Substitutions in an antibody Fv against the S23 ribosomal protein

The target was the S23 ribosomal protein from Cyanobacteriota: MSYREQFIWKNRIALAIQCYQLTEHFPKSELYGLTSQIRSSCVSVPSNIAEGYGRKTKTEYIQFLHIALGSLRELDTQLIIAKEVKLANQELFIPVMGEVDRLQGILVSTLQKMKT

The starting Fv, numbered sequentially along each chain: VH: QVQLLESGGKLVKPGGSLRLSCAASGFDFGDSAMIWIRQAPGKGLEWISYIGGSTGKTIYADSLMGRFTISRDNAKNSLYLQMNSLRTEDTAVYYCARLYAEIDIDTGEIIYDDHWGQGTLVTVSS VL: DIVMTQSPLSLPVTPGEPASISCRSSQSLLNLYGINQLEWYLQKPGQSPQLLIYLASNRASGVPDRFSGSGSGTDFTLKISRVEAEDAGVYYCMQDVQFPYTFGGGTKVEIK

Computed backbone of the complex, before any changes:
Amino acid sequence: MSYREQFIWKNRIALAIQCYQLTEHFPKSELYGLTSQIRSSCVSVPSNIAEGYGRKTKTEYIQFLHIALGSLRELDTQLIIAKEVKLANQELFIPVMGEVDRLQGILVSTLQKMKT
Amino acid sequence: QVQLLESGGKLVKPGGSLRLSCAASGFDFGDSAMIWIRQAPGKGLEWISYIGGSTGKTIYADSLMGRFTISRDNAKNSLYLQMNSLRTEDTAVYYCARLYAEIDIDTGEIIYDDHWGQGTLVTVSS
Amino acid sequence: DIVMTQSPLSLPVTPGEPASISCRSSQSLLNLYGINQLEWYLQKPGQSPQLLIYLASNRASGVPDRFSGSGSGTDFTLKISRVEAEDAGVYYCMQDVQFPYTFGGGTKVEIK
């Protein structure tokens, strides 16, 4: 049974799928604005989680999780702005912002556990 | 050790207001997502609200119709539920709970470990 | 909203016998990752709920191995291989795949 096909590997694309689906509703004028920024941030999160897992030292893993958390906080800000300026129907933000909150909690808890 | 203690439940007349508190200890409260759940007498469990740790983002069950507000004071390690325009159907034991999930760095899997308070009874009656 | 339906509503069990509790959801609980976001809780008499099983099949910390969860999509089962007196209480399933989080109606397990 492959345990690597669970959260850490499957998470690498799921947030990105939600963000791409959401930003498809944004005006074309945002293609090089918030659409581009959100899509970049959402890919960075799973990439850094996966990169950290590939490292074998605890210190390196912690560093990549901090980078992923920073990208996730950046994504959260971008989503808040996009929602406040009404780039899409308000209810379309709920699933992706919920996933951002869930991932932030997971990363914070993991980092706190590793400090002890 | 994670500990959660709800308080503030009492008898209130319909249309009244009440603020519940949840005192937290044994974990980093400011970074933890928290929820309120209620249980009417003899009934099942109903999720009512969520507040994110880092984000502070709030989400509510539609059944509350905007009458309840979840908040937190991280300096006091406290979670709150402000309840307004109370109705008899709001009679319940109210629980606060910490949602916990982490990545097992050895397997890459998610591990859950939730903690619930003991509850505080709110009675809404004439 | 995702409706969660449990059966049976009441389950009297002789100590040492197996027990099985069903939970069905009105929509698939598989998220985009192919993970079932379904939890089982036990509320013992006079106590608050405690987590037994998370993500359909994983035992929470400290939960005895006589408890097991299975199922996928819309149909889930909690099994107790040999019921003990301390297992009495009300069992709830819950989905957290989407807001609002919703619980099943509960299954009361009584020791005869």
């Amino acid at each position: 049974m492959s345990y690597r096909e669970q959260f850490i590997w499957k998470n690498r694309i799921a947030l990105a799928i939600q963000c791409y689906q959401l930003t498809e509703h944004f005006p074309k004028s945002e293609l090089y604005g918030l659409t581009s920024q959100i899509r970049s941030s959402c890919v960075s999160v799973p990439s850094n989680i996966a990169e950290g897992y590939g490292r074998k030292t605890k210190t390196e893993y912690i560093q990549f999780l901090h980078i992923a958390l920073g990208s996730l906080r950046e994504l959260d800000t971008q989503l808040i702005i996009a929602k406040e300026v009404k780039l899409a129907n308000q209810e379309l933000f709920i699933p992706v912002m919920g996933e951002v909150d869930r991932l932030q909690g997971i990363l914070v808890s993991t980092l706190q556990k590793m400090k002890t | 050790q994670v500990q959660l203690l709800e308080s503030g439940g009492k008898l209130v007349k319909p249309g009244g207001s009440l603020r519940l508190s949840c005192a937290a200890s044994g974990f980093d409260f400011g970074d933890s997502a928290m929820i309120w759940i209620r249980q009417a007498p003899g009934k099942g469990l109903e999720w009512i609200s969520y507040i994110g740790g880092s984000t502070g983002k709030t989400i509510y069950a539609d059944s509350l119709m905007g009458r309840f507000t979840i908040s937190r004071d991280n300096a006091k390690n406290s979670l709150y539920l402000q309840m307004n325009s109370l109705r008899t159907e709001d009679t319940a034991v109210y629980y606060c709970a910490r949602l916990y999930a982490e990545i097992d760095i050895d397997t890459g899997e998610i591990i859950y470990d939730d903690h619930w308070g003991q509850g505080t009874l709110v009675t809404v009656s004439s | 909203d995702i409706v969660m339906t449990q059966s049976p509503l009441s389950l009297p069990v002789t100590p040492g016998e197996p027990a099985s509790i069903s939970c069905r959801s009105s929509q698939s609980l598989l998220n985009l990752y192919g993970i079932n976001q379904l939890e089982w809780y036990l509320q013992k008499p006079g106590q608050s709920p405690q987590l037994l099983i998370y993500l359909a099949s994983n035992r929470a910390s400290g939960v005895p191995d006589r408890f097991s969860g299975s199922g996928s999509g819309t149909d889930f089962t909690l099994k107790i291989s040999r019921v003990e007196a301390e297992d009495a209480g009300v069992y709830y399933c819950m989905q957290d795949v989407q807001f609002p989080y919703t619980f099943g109606g509960g299954t009361k397990v009584e020791i005869k």

Nothing was measured in the lab, so every structure and outcome here is a computed prediction.

1. Heavy-chain Tyr50, a CDR-H2 residue that only grazed target Asp101, was changed to Lys. The substitution was predicted to be tolerated, and the starting design remained the running best. Lysine formed a salt bridge with Asp101, but heavy-chain Thr55 and Lys57 lost their packing on target Asp101 and Met97, perhaps cancelling the gain.

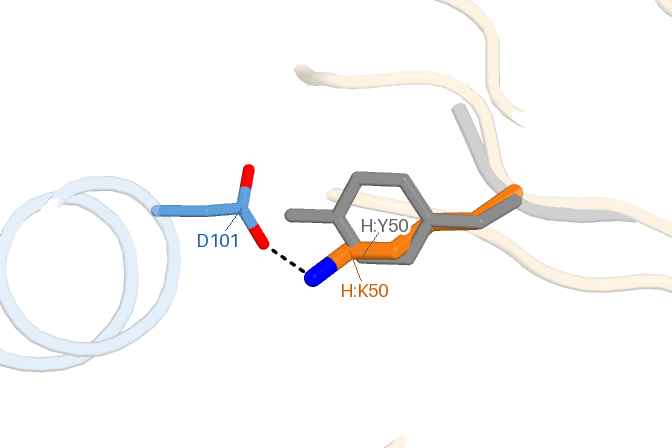
Heavy-chain Tyr50 to Lys beside target Asp101, with the old binder laid onto the new pose, the old side chain gray, the new one orange and the target blue. Dashes in these pictures mark polar contacts in a single prediction; some don't hold up in repeat predictions, and the text doesn't count them.

2. Heavy-chain Thr55 to Gln replaced a CDR-H2 residue that packed against target Asp101 and hydrogen-bonded to it. Predicted affinity was about the same, and threonine stayed. The longer glutamine lay against target Asp76 and Ile80 instead, while contacts with target Phe7 and Arg102 were lost elsewhere, apparently an even trade.

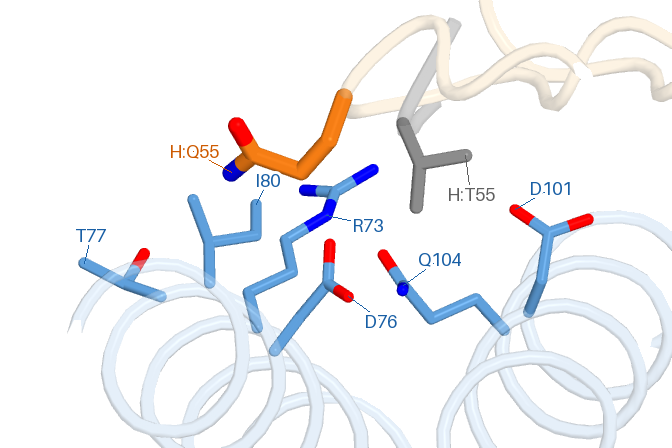
Heavy-chain Thr55 to Gln, with target Asp76, Ile80 and Asp101.

3. This trial combined heavy-chain Tyr100 to Gln and Ile103 to Val in CDR-H3 with light-chain Ile35 to Phe in CDR-L1. Tyr100 had rested on target Ser109, and Ile35 had brushed target Phe7. Ile103 had packed against target Phe7 and Ile106, its backbone hydrogen-bonding to Thr110. The design ranked far worse and was dropped. It could not be placed reliably on the target, so neither contacts nor blame could be assigned.

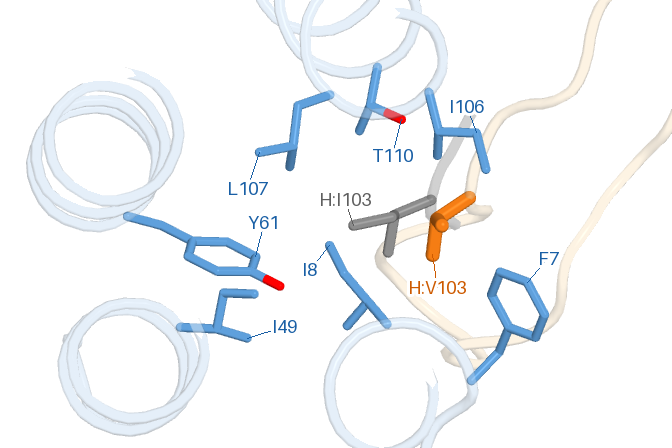
Heavy-chain Ile103 to Val, with target Phe7, Ile106 and Thr110.

4. Heavy-chain Ser54 to Gly removed a CDR-H2 side chain in glancing contact with target Arg73, Gln104 and Val108. The ranking was essentially unchanged, as was the running best. Glycine made no lasting contact, though the backbone of heavy-chain Thr107 gained a hydrogen bond to target Tyr53. The serine probably contributed little at this stage.

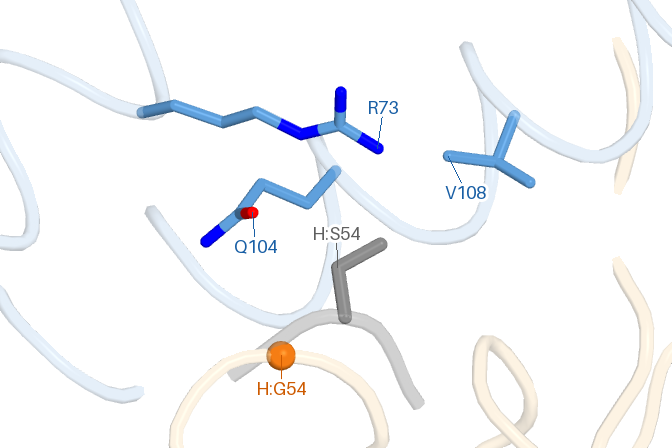
Heavy-chain Ser54 to Gly, with target Arg73, Gln104 and Val108.

5. In CDR-H3, heavy-chain Ile110, which lay against target Phe7 and Ile106, became Leu. Predicted affinity was higher, making this the running best. Leucine touched the same two residues, so the contacts alone did not explain the gain. Its different branching may have fitted this hydrophobic patch more comfortably.

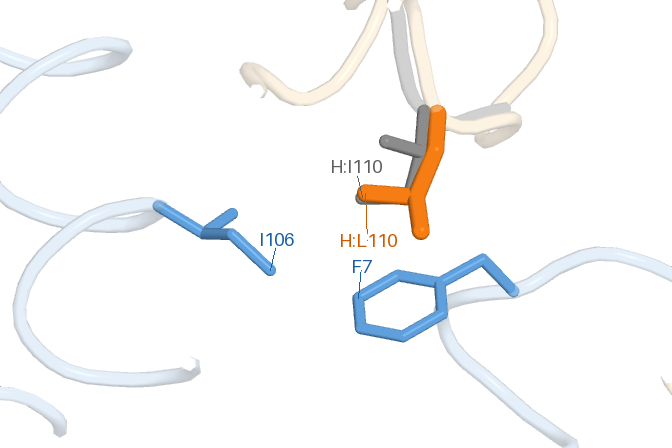
Heavy-chain Ile110 to Leu, with target Phe7 and Ile106.

6. Heavy-chain Lys57 to Arg altered a CDR-H2 residue that leaned on target Met97. The substitution was expected to enhance affinity and was carried forward. Arginine kept that contact, packed against target Asp101 and formed salt bridges with both Asp76 and Asp101. Its broad guanidinium group may span two carboxylates more readily than lysine's single amine.

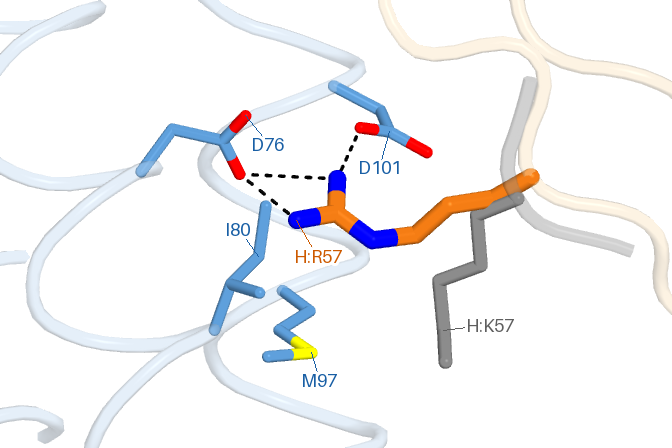
Heavy-chain Lys57 to Arg, with target Asp76, Met97 and Asp101.

7. Three heavy-chain substitutions came together: Asp28 to Glu in CDR-H1, Tyr50 to His and Arg57 to Lys. Asp28 had hydrogen-bonded to target Gln112, Tyr50 had skimmed target Asp101, and Arg57 had bridged the two target aspartates. The combination was predicted to be damaging and was discarded. Glu28 touched Gln112 without the hydrogen bond, His50 had no stable partner, and Lys57 held both salt bridges but left target Met97. Any of these losses could have mattered.

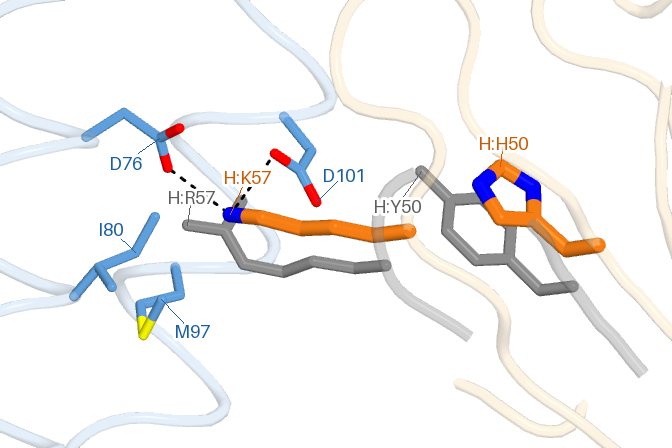
Heavy-chain Arg57 to Lys and Tyr50 to His, with target Asp76, Met97 and Asp101.

8. Heavy-chain Tyr112 in CDR-H3, just within reach of target Arg102, was changed to Lys. This was predicted to be neutral and was not kept. Lysine found no steady contact, and heavy-chain Arg57 stopped packing against target Asp101. The position seemed peripheral.

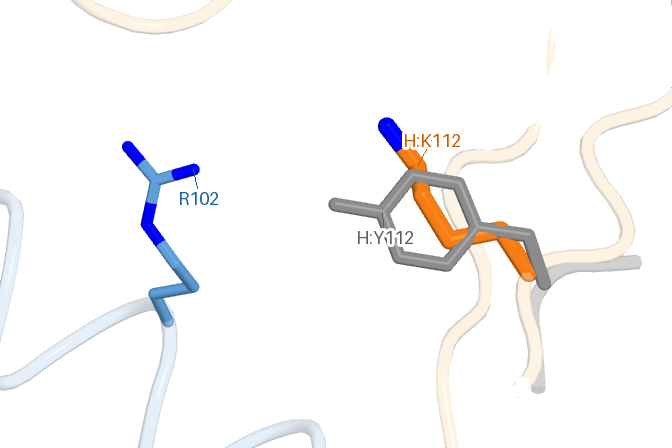
Heavy-chain Tyr112 to Lys, with target Arg102.

9. Heavy-chain Asp28 to Ala and Ala33 to Asn, both in CDR-H1, accompanied light-chain Ala60 to Glu in CDR-L2. Only Asp28 had engaged the target, through packing and a hydrogen bond at Gln112. The design ranked better and became the running best. Asn33 hydrogen-bonded to the backbone of target Asp101, and heavy-chain Tyr50 settled against that same residue. Ala28 scarcely reached Gln112, and Glu60 made no steady contact. A closer fit around Asp101 was a plausible cause, but no substitution was tested alone.

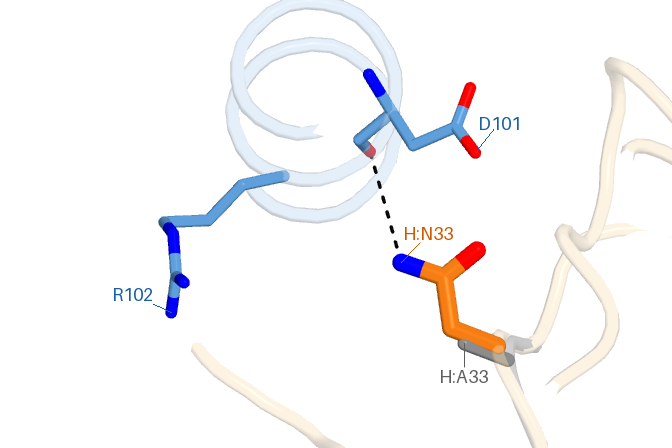
Heavy-chain Ala33 to Asn, with target Asp101 and Arg102.

10. Heavy-chain Leu110 to Trp changed the CDR-H3 residue resting on target Phe7 and Ile106. Predicted affinity was lower, so leucine stayed. Tryptophan kept both partners and reached target Arg102, but heavy-chain Ile103 and light-chain Tyr33 both came off Phe7. The bulky indole probably disturbed its neighbours' packing.

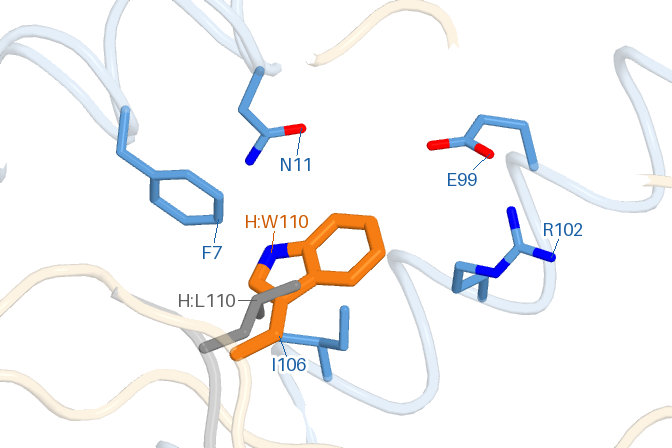
Heavy-chain Leu110 to Trp, with target Phe7, Arg102 and Ile106.

11. Heavy-chain Ser54 to Tyr and Ile105 to Pro were tried with light-chain Gln37 to Glu. Ser54 by now hydrogen-bonded to target Gln104, Ile105 in CDR-H3 sat against target Tyr61 and Met114, and Gln37 in CDR-L1 grazed target Arg102. The set ranked level with the running best and was not adopted. Tyr54 packed against target Arg73 and Gln104, Glu37 formed a salt bridge with Arg102, and Pro105 exchanged the hydrophobic contacts for a backbone hydrogen bond to target Tyr53. Gains and losses may have balanced.

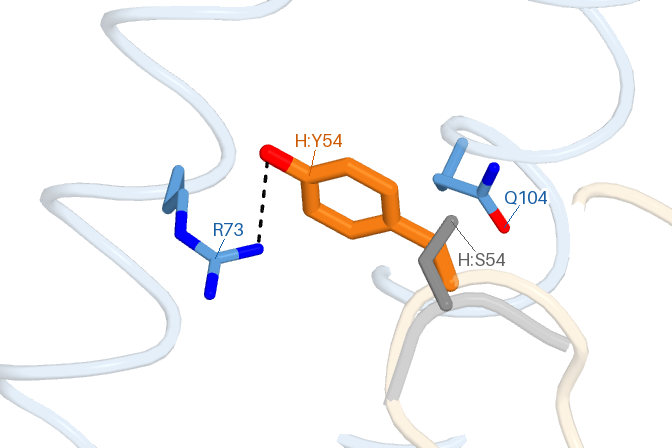
Heavy-chain Ser54 to Tyr, with target Arg73 and Gln104.

12. The heavy chain received Asn33 to Thr, Arg57 to Ile and Glu109 to Tyr. Asn33 had bonded to the backbone of target Asp101, Arg57 had paired with target Asp76 and Asp101, and Glu109 in CDR-H3 had touched target Met1. Together they were predicted to be tolerated, leaving the running best in place. Thr33 hydrogen-bonded to Asp101, Ile57 lay against target Met97 and Asp101, and Tyr109 met target Gln6. New contacts nearby, including a backbone hydrogen bond from heavy-chain Gly53 to Asp101, may have offset the lost salt bridges.

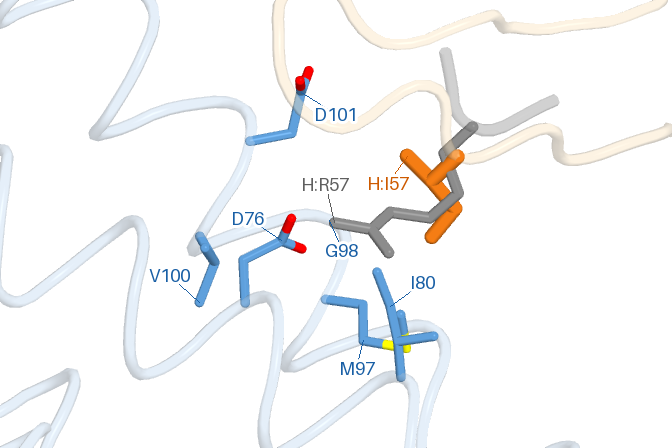
Heavy-chain Arg57 to Ile, with target Asp76, Met97 and Asp101.

13. Heavy-chain Tyr50 to Pro replaced a side chain that now both packed against target Asp101 and hydrogen-bonded to it. The substitution was expected to reduce affinity and was rejected. Proline made no stable contact with the target. Unlike the lysine tolerated earlier, it offered Asp101 nothing in exchange, and it may also have strained the backbone.

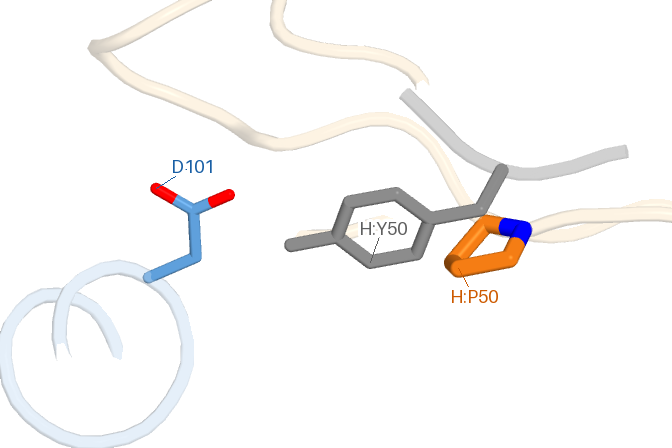
Heavy-chain Tyr50 to Pro, with target Asp101.

14. Heavy-chain Glu109, lying against target Met1, was changed to Asp. Predicted affinity hardly moved, and glutamate was retained. The shorter aspartate only brushed target Gln6 and Phe7, while heavy-chain Ile103 and Gly108 picked up contacts with target Ile8. The side chain here probably mattered little.

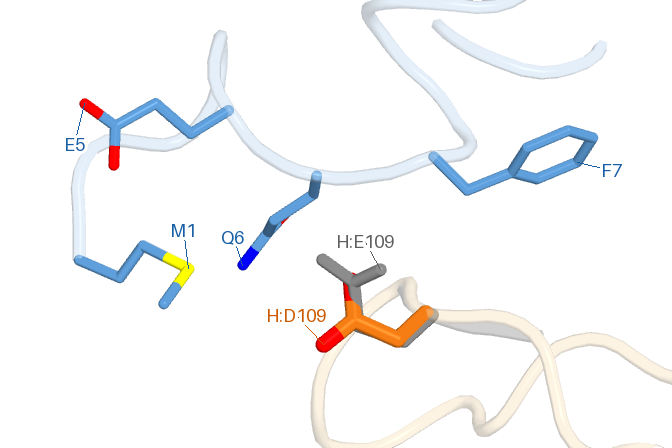
Heavy-chain Glu109 to Asp, with target Met1, Gln6 and Phe7.

The overall best came from trial 9 and ranked far better than the start, with a confidently predicted interface. It carried heavy-chain Asp28 to Ala, Ala33 to Asn, Lys57 to Arg and Ile110 to Leu, plus light-chain Ala60 to Glu.

Its sequence: VH: QVQLLESGGKLVKPGGSLRLSCAASGFAFGDSNMIWIRQAPGKGLEWISYIGGSTGRTIYADSLMGRFTISRDNAKNSLYLQMNSLRTEDTAVYYCARLYAEIDIDTGELIYDDHWGQGTLVTVSS VL: DIVMTQSPLSLPVTPGEPASISCRSSQSLLNLYGINQLEWYLQKPGQSPQLLIYLASNRESGVPDRFSGSGSGTDFTLKISRVEAEDAGVYYCMQDVQFPYTFGGGTKVEIK

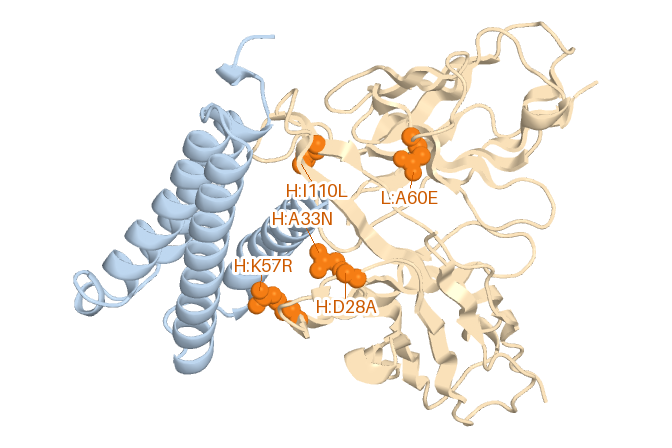
The final complex, with the target pale blue, the binder pale orange and side chains that differ from the start as orange spheres.

The predictions favored a binder that surrounded target Asp101 with hydrogen-bond donors, here heavy-chain Asn33, Tyr50 and Thr55, with heavy-chain Arg57 bridging it to target Asp76. Arginine outranked lysine there, although isoleucine was tolerated alongside other substitutions. They also favored medium-sized aliphatic side chains on target Phe7 and Ile106, supplied by heavy-chain Ile103 and Leu110. Heavy-chain Glu102, paired with target Lys113, and light-chain Tyr33, hydrogen-bonded to target Asn11 and Glu99, extended the modelled interface but were never varied. Heavy-chain positions 54, 109 and 112 appeared permissive. The predictions argued against tryptophan at heavy-chain 110, proline at heavy-chain 50 and, most strongly, the combination of heavy-chain Gln100 and Val103 with light-chain Phe35.